Interviewer: The target is a Tctex-1 family protein from Parabasalia: MSAPKFETDAVRSITDQSIQSTLNNQVYDHSAVNKWSSEILEMTLRTLCERFPAYKFVSQCLILQKAGGGLHVSSSCYWDSNSDGMVTVRWENESMHCIVSIYGLAVQ

The starting nanobody, numbered sequentially along its chain, is: QVQLVESGGALVQPGGSLRLSCAASGFTVSNYFMRWYRQAPGKEREWVAGMDPSGELKSYEDSVKGRFTISRDDARNTVYLQMNSLKPEDTAVYYCNVFKGKDYWGQGTQVTVSS

Here is the predicted structure of the unmutated complex.
Amino acid sequence: MSAPKFETDAVRSITDQSIQSTLNNQVYDHSAVNKWSSEILEMTLRTLCERFPAYKFVSQCLILQKAGGGLHVSSSCYWDSNSDGMVTVRWENESMHCIVSIYGLAVQ
Amino acid sequence: QVQLVESGGALVQPGGSLRLSCAASGFTVSNYFMRWYRQAPGKEREWVAGMDPSGELKSYEDSVKGRFTISRDDARNTVYLQMNSLKPEDTAVYYCNVFKGKDYWGQGTQVTVSS
């Protein structure tokens, strides 16, 4: 019996593909970002929960218009570093950035 | 515009095999997460298998692991579910699913496993 381990590469790949499915060929549109972020997170979290049933997931999606300003995002977690983990996926096109953070906590 | 059409459901004996097909139109299957669900009489629809857009990450519900395989043919825009070692408890209507802003479902295909 092995303890569950946070599969960083799989979580990153699932998240990146969800972003691409939603945002490829889109131009920043303030009226659409709420829908886009909801779709990205729904697709990502549903897939993660199906693939990794021993985990609970927390997520955050940021969509930022490219307007020359800087953005810094950081997080901190007090958890079990042997089984819990997180990944941040950055994506961009000519008009916007998308940053999705996924946090997985092993339960069971 | 988005359409999913399942086929391949049949009556089979326990231990038998079937391959289900889900022909998709209105979108490209390799750009989305594709899923199979099933619904037995009197029960809630339950997730069975899923595949990510790259086709490399495949996931299965515990009771079908090792017996069922999800796959797809990108040239035909079609997703498959290969079902081996079928059991009576696999009897259900099987549905193909895609989430593209909302959930889309096919009409379902009936699989019956009975001796």
């Amino acid at each position: 019996m092995s303890a569950p381990k946070f599969e960083t590469d799989a979580v990153r790949s699932i998240t990146d593909q969800s972003i691409q499915s939603t945002l490829n060929n889109q131009v920043y549109d303030h009226s659409a970002v709420n829908k886009w972020s909801s779709e990205i997170l729904e697709m990502t979290l549903r897939t993660l929960c199906e693939r990794f049933p021993a985990y609970k997931f927390v997520s955050q999606c940021l969509i930022l218009q490219k307007a020359g300003g800087g953005l810094h995002v950081s997080s901190s977690c007090y958890w079990d570093s042997n089984s819990d983990g997180m990944v941040t996926v950055r994506w961009e096109n000519e008009s916007m950035h998308c940053i999705v953070s996924i946090y997985g906590l092993a339960v069971q | 515009q988005v359409q999913l059409v399942e086929s391949g459901g049949a009556l089979v004996q326990p231990g038998g095999s079937l391959r289900l097909s889900c022909a998709a139109s209105g979108f490209t299957v390799s750009n989305y997460f594709m899923r199979w669900y099933r619904q037995a009489p009197g029960k809630e629809r339950e997730w069975v298998a899923g595949m990510d857009p790259s086709g490399e990450l495949k996931s299965y519900e515990d009771s079908v692991k090792g017996r069922f395989t999800i796959s797809r043919d990108d040239a035909r825009n079609t997703v498959y579910l290969q079902m081996n070692s079928l059991k009576p408890e696999d009897t259900a209507v099987y549905y193909c699913n895609v989430f593209k802003g909302k959930d889309y479902w096919g009409q379902g295909t009936q699989v019956t496993v009975s001796s």

Designer: All structures and binding outcomes here are computed predictions, with no measurements behind them.

Interviewer: The first candidate changes the binder's serine 54 to asparagine, in CDR2. What happens?

Designer: Predicted binding is stronger. Ser54 makes a backbone hydrogen bond with the target's Gln17, on a helix. Asn54 keeps that bond and also rests against Gln17, which may explain the gain. This becomes the working design.

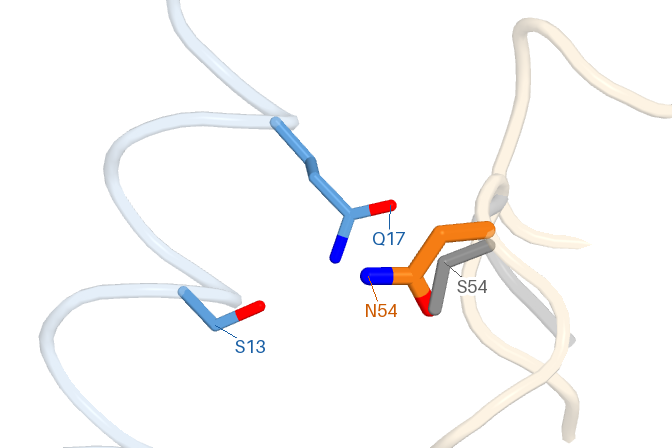
Serine 54 to asparagine beside Ser13 and Gln17, with the old side chain gray, the new one orange and target residues blue. In every panel, a dashed line is a polar contact in that particular model; the discussion ignores those that don't recur across predictions.

Interviewer: What about glutamate 56 to aspartate, in the same loop?

Designer: It is predicted to improve binding, and it carries forward. Neither side chain touches the target steadily, but the binder's Asn54 gains a further hydrogen bond to the target's Gln17. The shorter acid may help indirectly, by letting its neighbor settle.

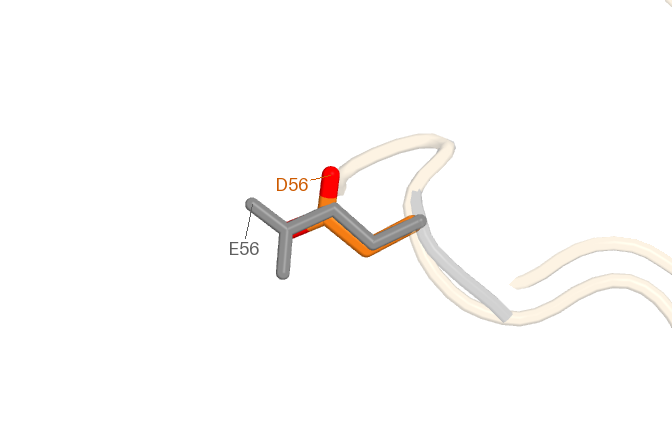
Glutamate 56 to aspartate, with no target residue near enough to draw.

Interviewer: And arginine 35 to glutamine, in CDR1?

Designer: Predicted binding is much weaker. Arg35 forms a salt bridge with the target's Glu50, hydrogen-bonds to Thr47 and lies against Arg46 despite their like charges. The candidate cannot be placed reliably on the target, plausibly because glutamine lacks both the charge and the reach. Arg35 stays.

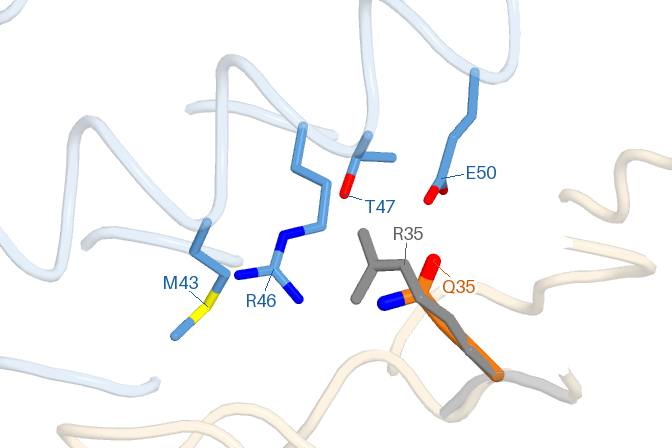
Arginine 35 to glutamine, overlaid on the earlier pose, with target Met43, Arg46, Thr47 and Glu50.

Interviewer: How does aspartate 103 to tryptophan, in CDR3, fare?

Designer: It is predicted to be severely damaging. Asp103 makes a salt bridge with the target's Arg46, and with tryptophan no dependable binding arrangement emerges. A bulky, neutral ring probably cannot replace that charge pairing.

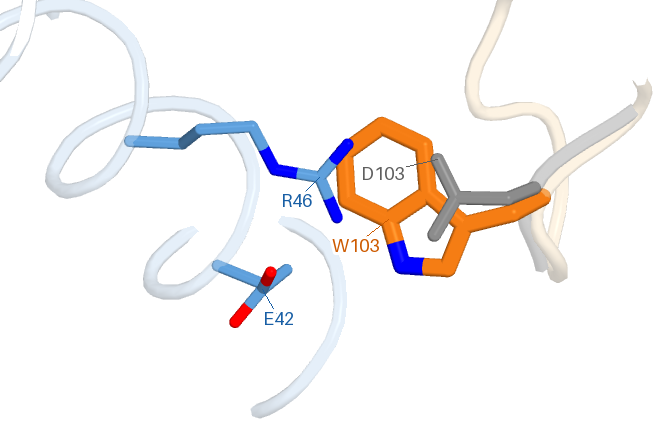
Aspartate 103 to tryptophan, overlaid on the earlier pose, with target Glu42 and Arg46.

Interviewer: Suppose we combine asparagine 31 to aspartate in CDR1 with leucine 57 to glutamine in CDR2?

Designer: Predicted binding is about the same, so neither is kept. Asp31 preserves the backbone hydrogen bond with the target's Ser21. Leu57 lies against the target's Ala10, Ile14 and Arg51, whereas Gln57 only grazes Arg51, and the binder's Asp52 stops packing against Gln17. The contacts don't explain why these losses cost so little.

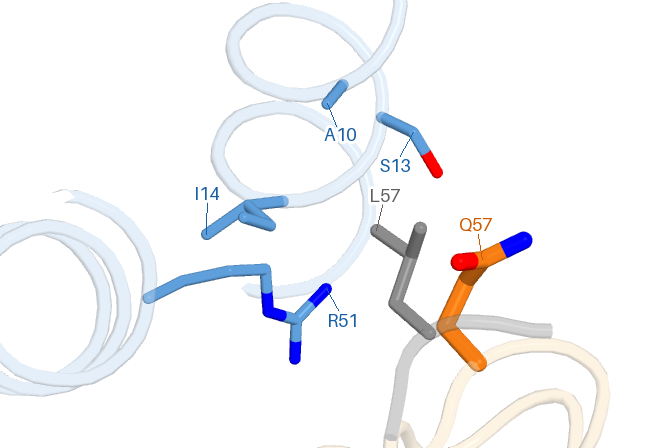
Leucine 57 to glutamine, with target Ala10, Ser13, Ile14 and Arg51.

Interviewer: What if asparagine 31 to aspartate comes with phenylalanine 99 to tyrosine, in CDR3?

Designer: That pair is predicted to impair binding greatly and is dropped. In the working design, Asn31 bonds to the target's Ser21, and Phe99 sits against its Glu39, Glu42 and Met43. The candidate has no trustworthy placement, and neither mutation can be blamed individually.

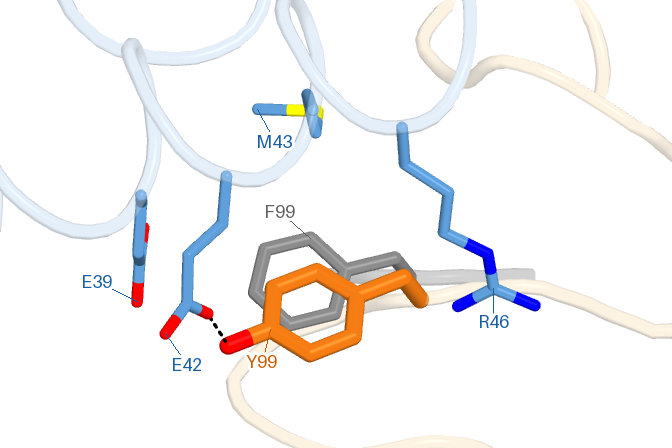
Phenylalanine 99 to tyrosine, with target Glu39, Glu42, Met43 and Arg46.

Interviewer: And phenylalanine 99 to asparagine, alone?

Designer: Predicted binding is far weaker. The model finds no convincing complex, so the new contacts are unknown. A small polar amide probably cannot cover the target's Met43 and the carbon portions of its nearby glutamates as the ring does.

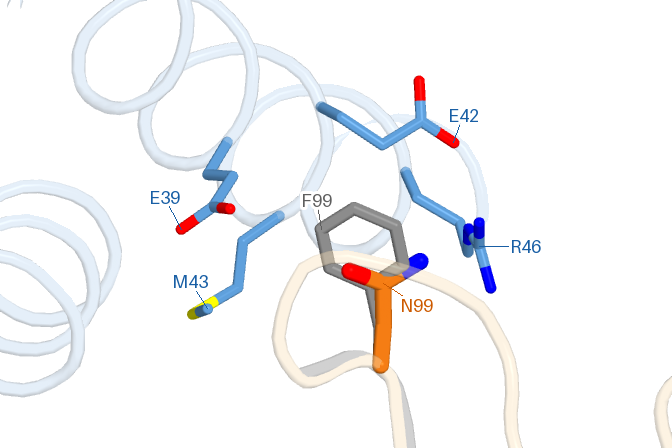
Phenylalanine 99 to asparagine, overlaid on the earlier pose, with target Glu39, Glu42, Met43 and Arg46.

Interviewer: Back in CDR2, what does aspartate 52 to tyrosine do?

Designer: This mutation is predicted to be highly damaging. Asp52 lies against the target's Gln17 and hydrogen-bonds to it. With tyrosine, the binder's position becomes uncertain, perhaps because the large ring crowds this part of the interface.

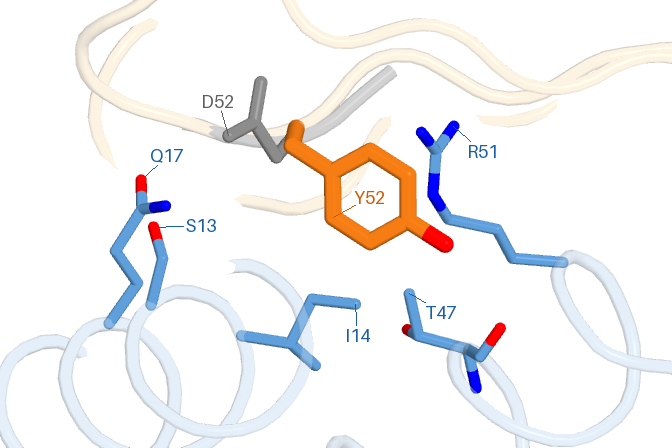
Aspartate 52 to tyrosine, overlaid on the earlier pose, with target Ser13, Ile14, Gln17, Thr47 and Arg51.

Interviewer: How about phenylalanine 33 to leucine, in CDR1?

Designer: It is predicted to impair binding sharply. Phe33 spans two helical stretches of the target, touching Ile14, Gln17 and Ser18 on one and Met43 and Thr47 on the other. Leucine yields no reliable complex, suggesting that hydrophobicity is not enough without the broad, flat ring.

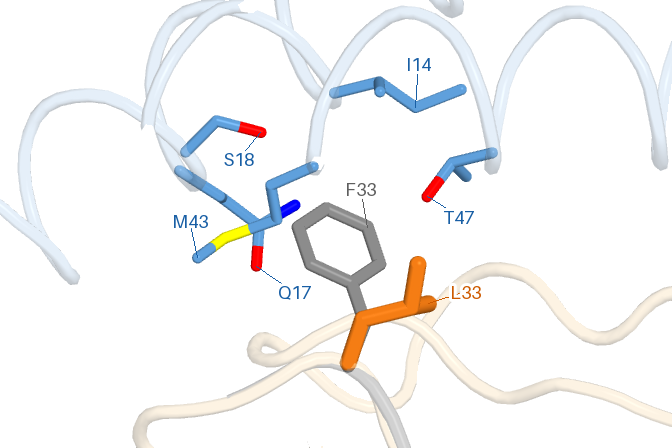
Phenylalanine 33 to leucine, overlaid on the earlier pose, with target Ile14, Gln17, Ser18, Met43 and Thr47.

Interviewer: What follows from aspartate 103 to serine, in CDR3?

Designer: Much weaker predicted binding. Serine cannot make the salt bridge to the target's Arg46, and the candidate finds no credible fit. Since a small polar residue fares as poorly as tryptophan, the missing negative charge is a likelier cause than size.

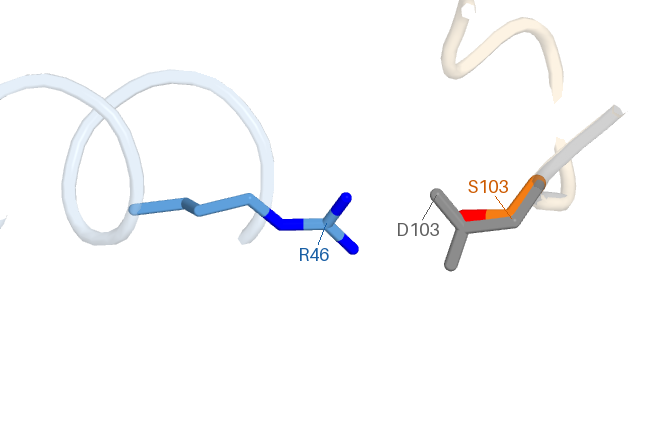
Aspartate 103 to serine, overlaid on the earlier pose, with target Arg46.

Interviewer: Take tyrosine 32 to threonine in CDR1, together with serine 59 to aspartate in CDR2. What is the result?

Designer: Together they are predicted to be very damaging. In the working design, Tyr32 rests on the target's Ser21 and Ser59 on its Arg51. The new complex is too uncertain to read, and this candidate alone cannot separate the two effects.

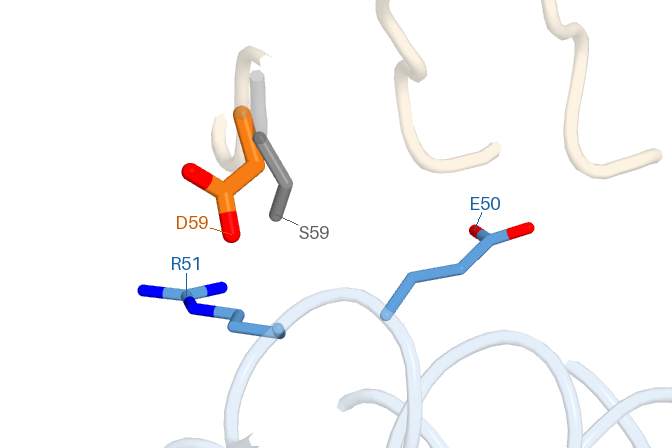
Serine 59 to aspartate, with target Glu50 and Arg51.

Interviewer: And tyrosine 32 to isoleucine, by itself?

Designer: Predicted binding is again far weaker, so Tyr32 stays. Where tyrosine lies against the target's Ser21, isoleucine only brushes it. That seems a small loss for so large an effect, so the ring may also support the shape of CDR1. It also makes the threonine a plausible culprit in the previous pair.

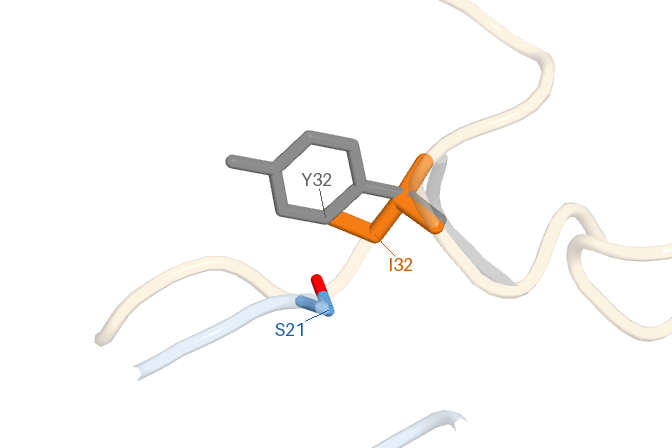
Tyrosine 32 to isoleucine, with target Ser21.

Interviewer: What about aspartate 52 to leucine, in CDR2?

Designer: It is predicted to impair binding severely. Leucine's side chain cannot replace the hydrogen bond to the target's Gln17, and no secure placement appears. Taken with the tyrosine result, this suggests that the site resists larger, more hydrophobic residues.

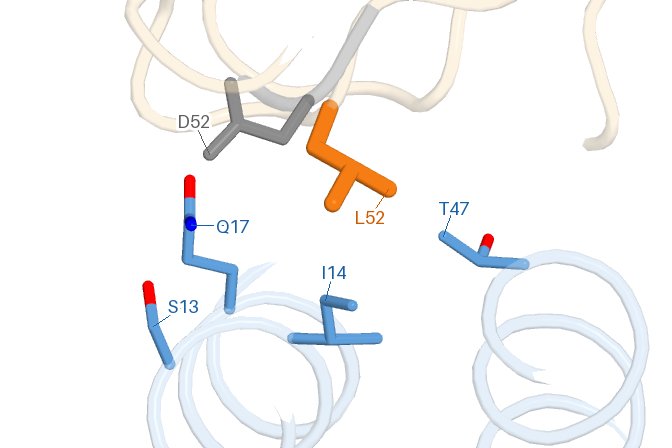
Aspartate 52 to leucine, overlaid on the earlier pose, with target Ser13, Ile14, Gln17 and Thr47.

Interviewer: How does aspartate 52 to serine fare alongside phenylalanine 99 to tyrosine?

Designer: The pair is predicted to be advantageous, and both join the working design. Tyr99 keeps the ring's contacts with the target's Glu39, Glu42 and Met43 and also reaches Arg46. Ser52 hardly meets the target's Gln17, giving up aspartate's hydrogen bond. Around it, the binder's Asp56 gains a hydrogen bond to Gln17, Asn54 loses its extra one, and Leu57 leaves the target's Ala10.

A small polar residue at 52 may let the loop rearrange its bonds, but neither mutation earns the credit alone. Tyr99 also appears in the damaging pair with Asp31, so its effect may depend on its company.

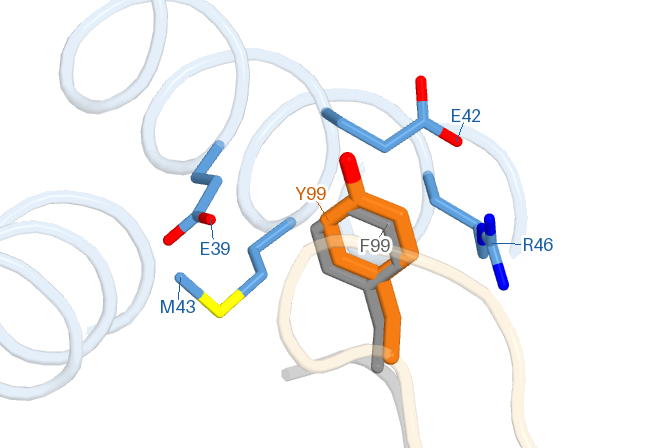
Phenylalanine 99 to tyrosine, with target Glu39, Glu42, Met43 and Arg46.

Interviewer: What does serine 59 to proline do, in CDR2?

Designer: Predicted binding becomes much weaker. Ser59 now hydrogen-bonds to the target's Arg51 as well as touching it, while the proline candidate has no well-defined position. Proline removes the hydroxyl and constrains the backbone, and either change could be responsible.

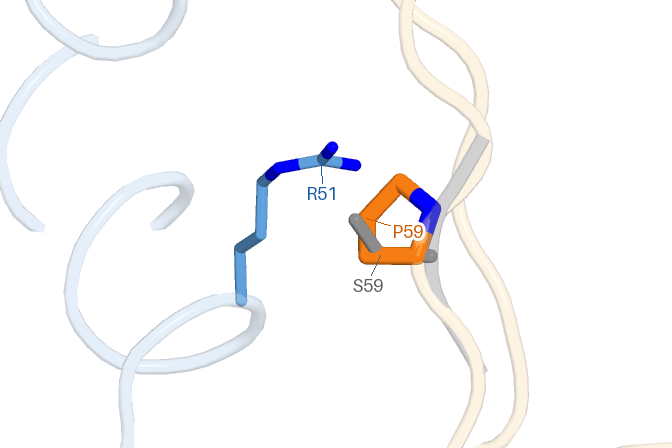
Serine 59 to proline, overlaid on the earlier pose, with target Arg51.

Interviewer: And serine 59 to aspartate, on its own?

Designer: It is predicted to be tolerated, with essentially no change. Asp59 stays against the target's Arg51 and trades the hydrogen bond for a salt bridge, while the binder's Lys58 loses its backbone hydrogen bond to that arginine. Gain and loss may cancel, and Ser59 stays.

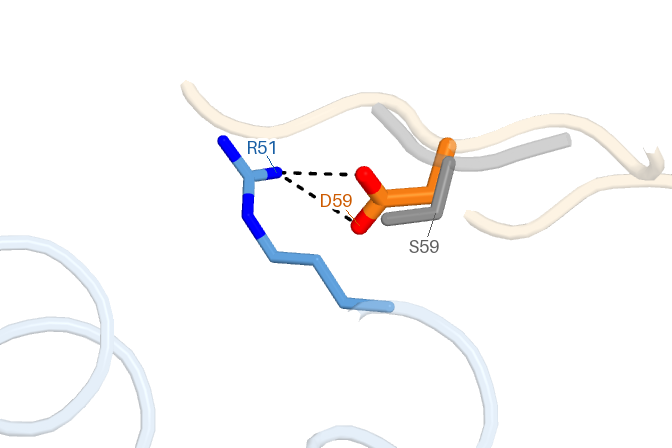
Serine 59 to aspartate, with target Arg51.

Interviewer: Which design is best overall?

Designer: The one combining aspartate 52 to serine, serine 54 to asparagine, glutamate 56 to aspartate and phenylalanine 99 to tyrosine. Its predicted binding is far stronger than the starting nanobody's, and its interface is modelled with confidence.

Its sequence is: QVQLVESGGALVQPGGSLRLSCAASGFTVSNYFMRWYRQAPGKEREWVAGMSPNGDLKSYEDSVKGRFTISRDDARNTVYLQMNSLKPEDTAVYYCNVYKGKDYWGQGTQVTVSS

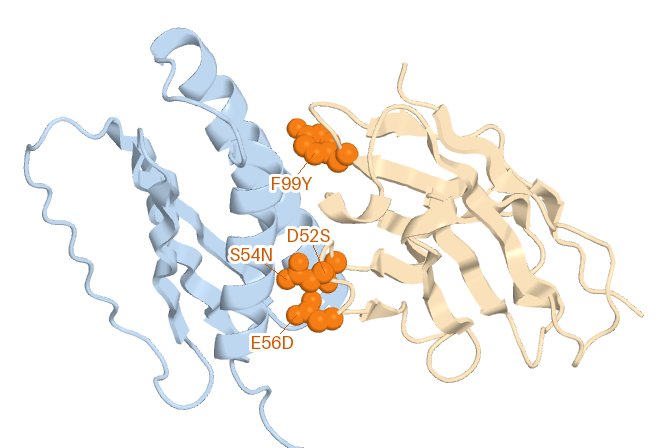
The whole final complex, with the target pale blue, the binder pale orange and side chains that differ from the start as orange spheres.

Interviewer: So what does this target want from a binder?

Designer: The predictions favor aromatic rings against its helices, with matching charges beside them. The binder's Phe33 bridges the surface around the target's Ile14 and Met43, and a ring at binder position 99 covers Glu39, Glu42 and Met43. The binder's positive Arg35 pairs with the target's Glu50, which framework Trp47 also hydrogen-bonds, while its negative Asp103 pairs with the target's Arg46.

In CDR2, they favor compact polar residues at 52, 54 and 56 around the target's Gln17, and serine or aspartate at 59 facing its Arg51. Binder positions 31 and 57 look more permissive, though that rests on one paired change, and Asp31 also appears in a damaging pair. The predictions argue against losing the rings at 32, 33 or 99, neutralizing 35 or 103, adding hydrophobic bulk at 52, and placing proline at 59.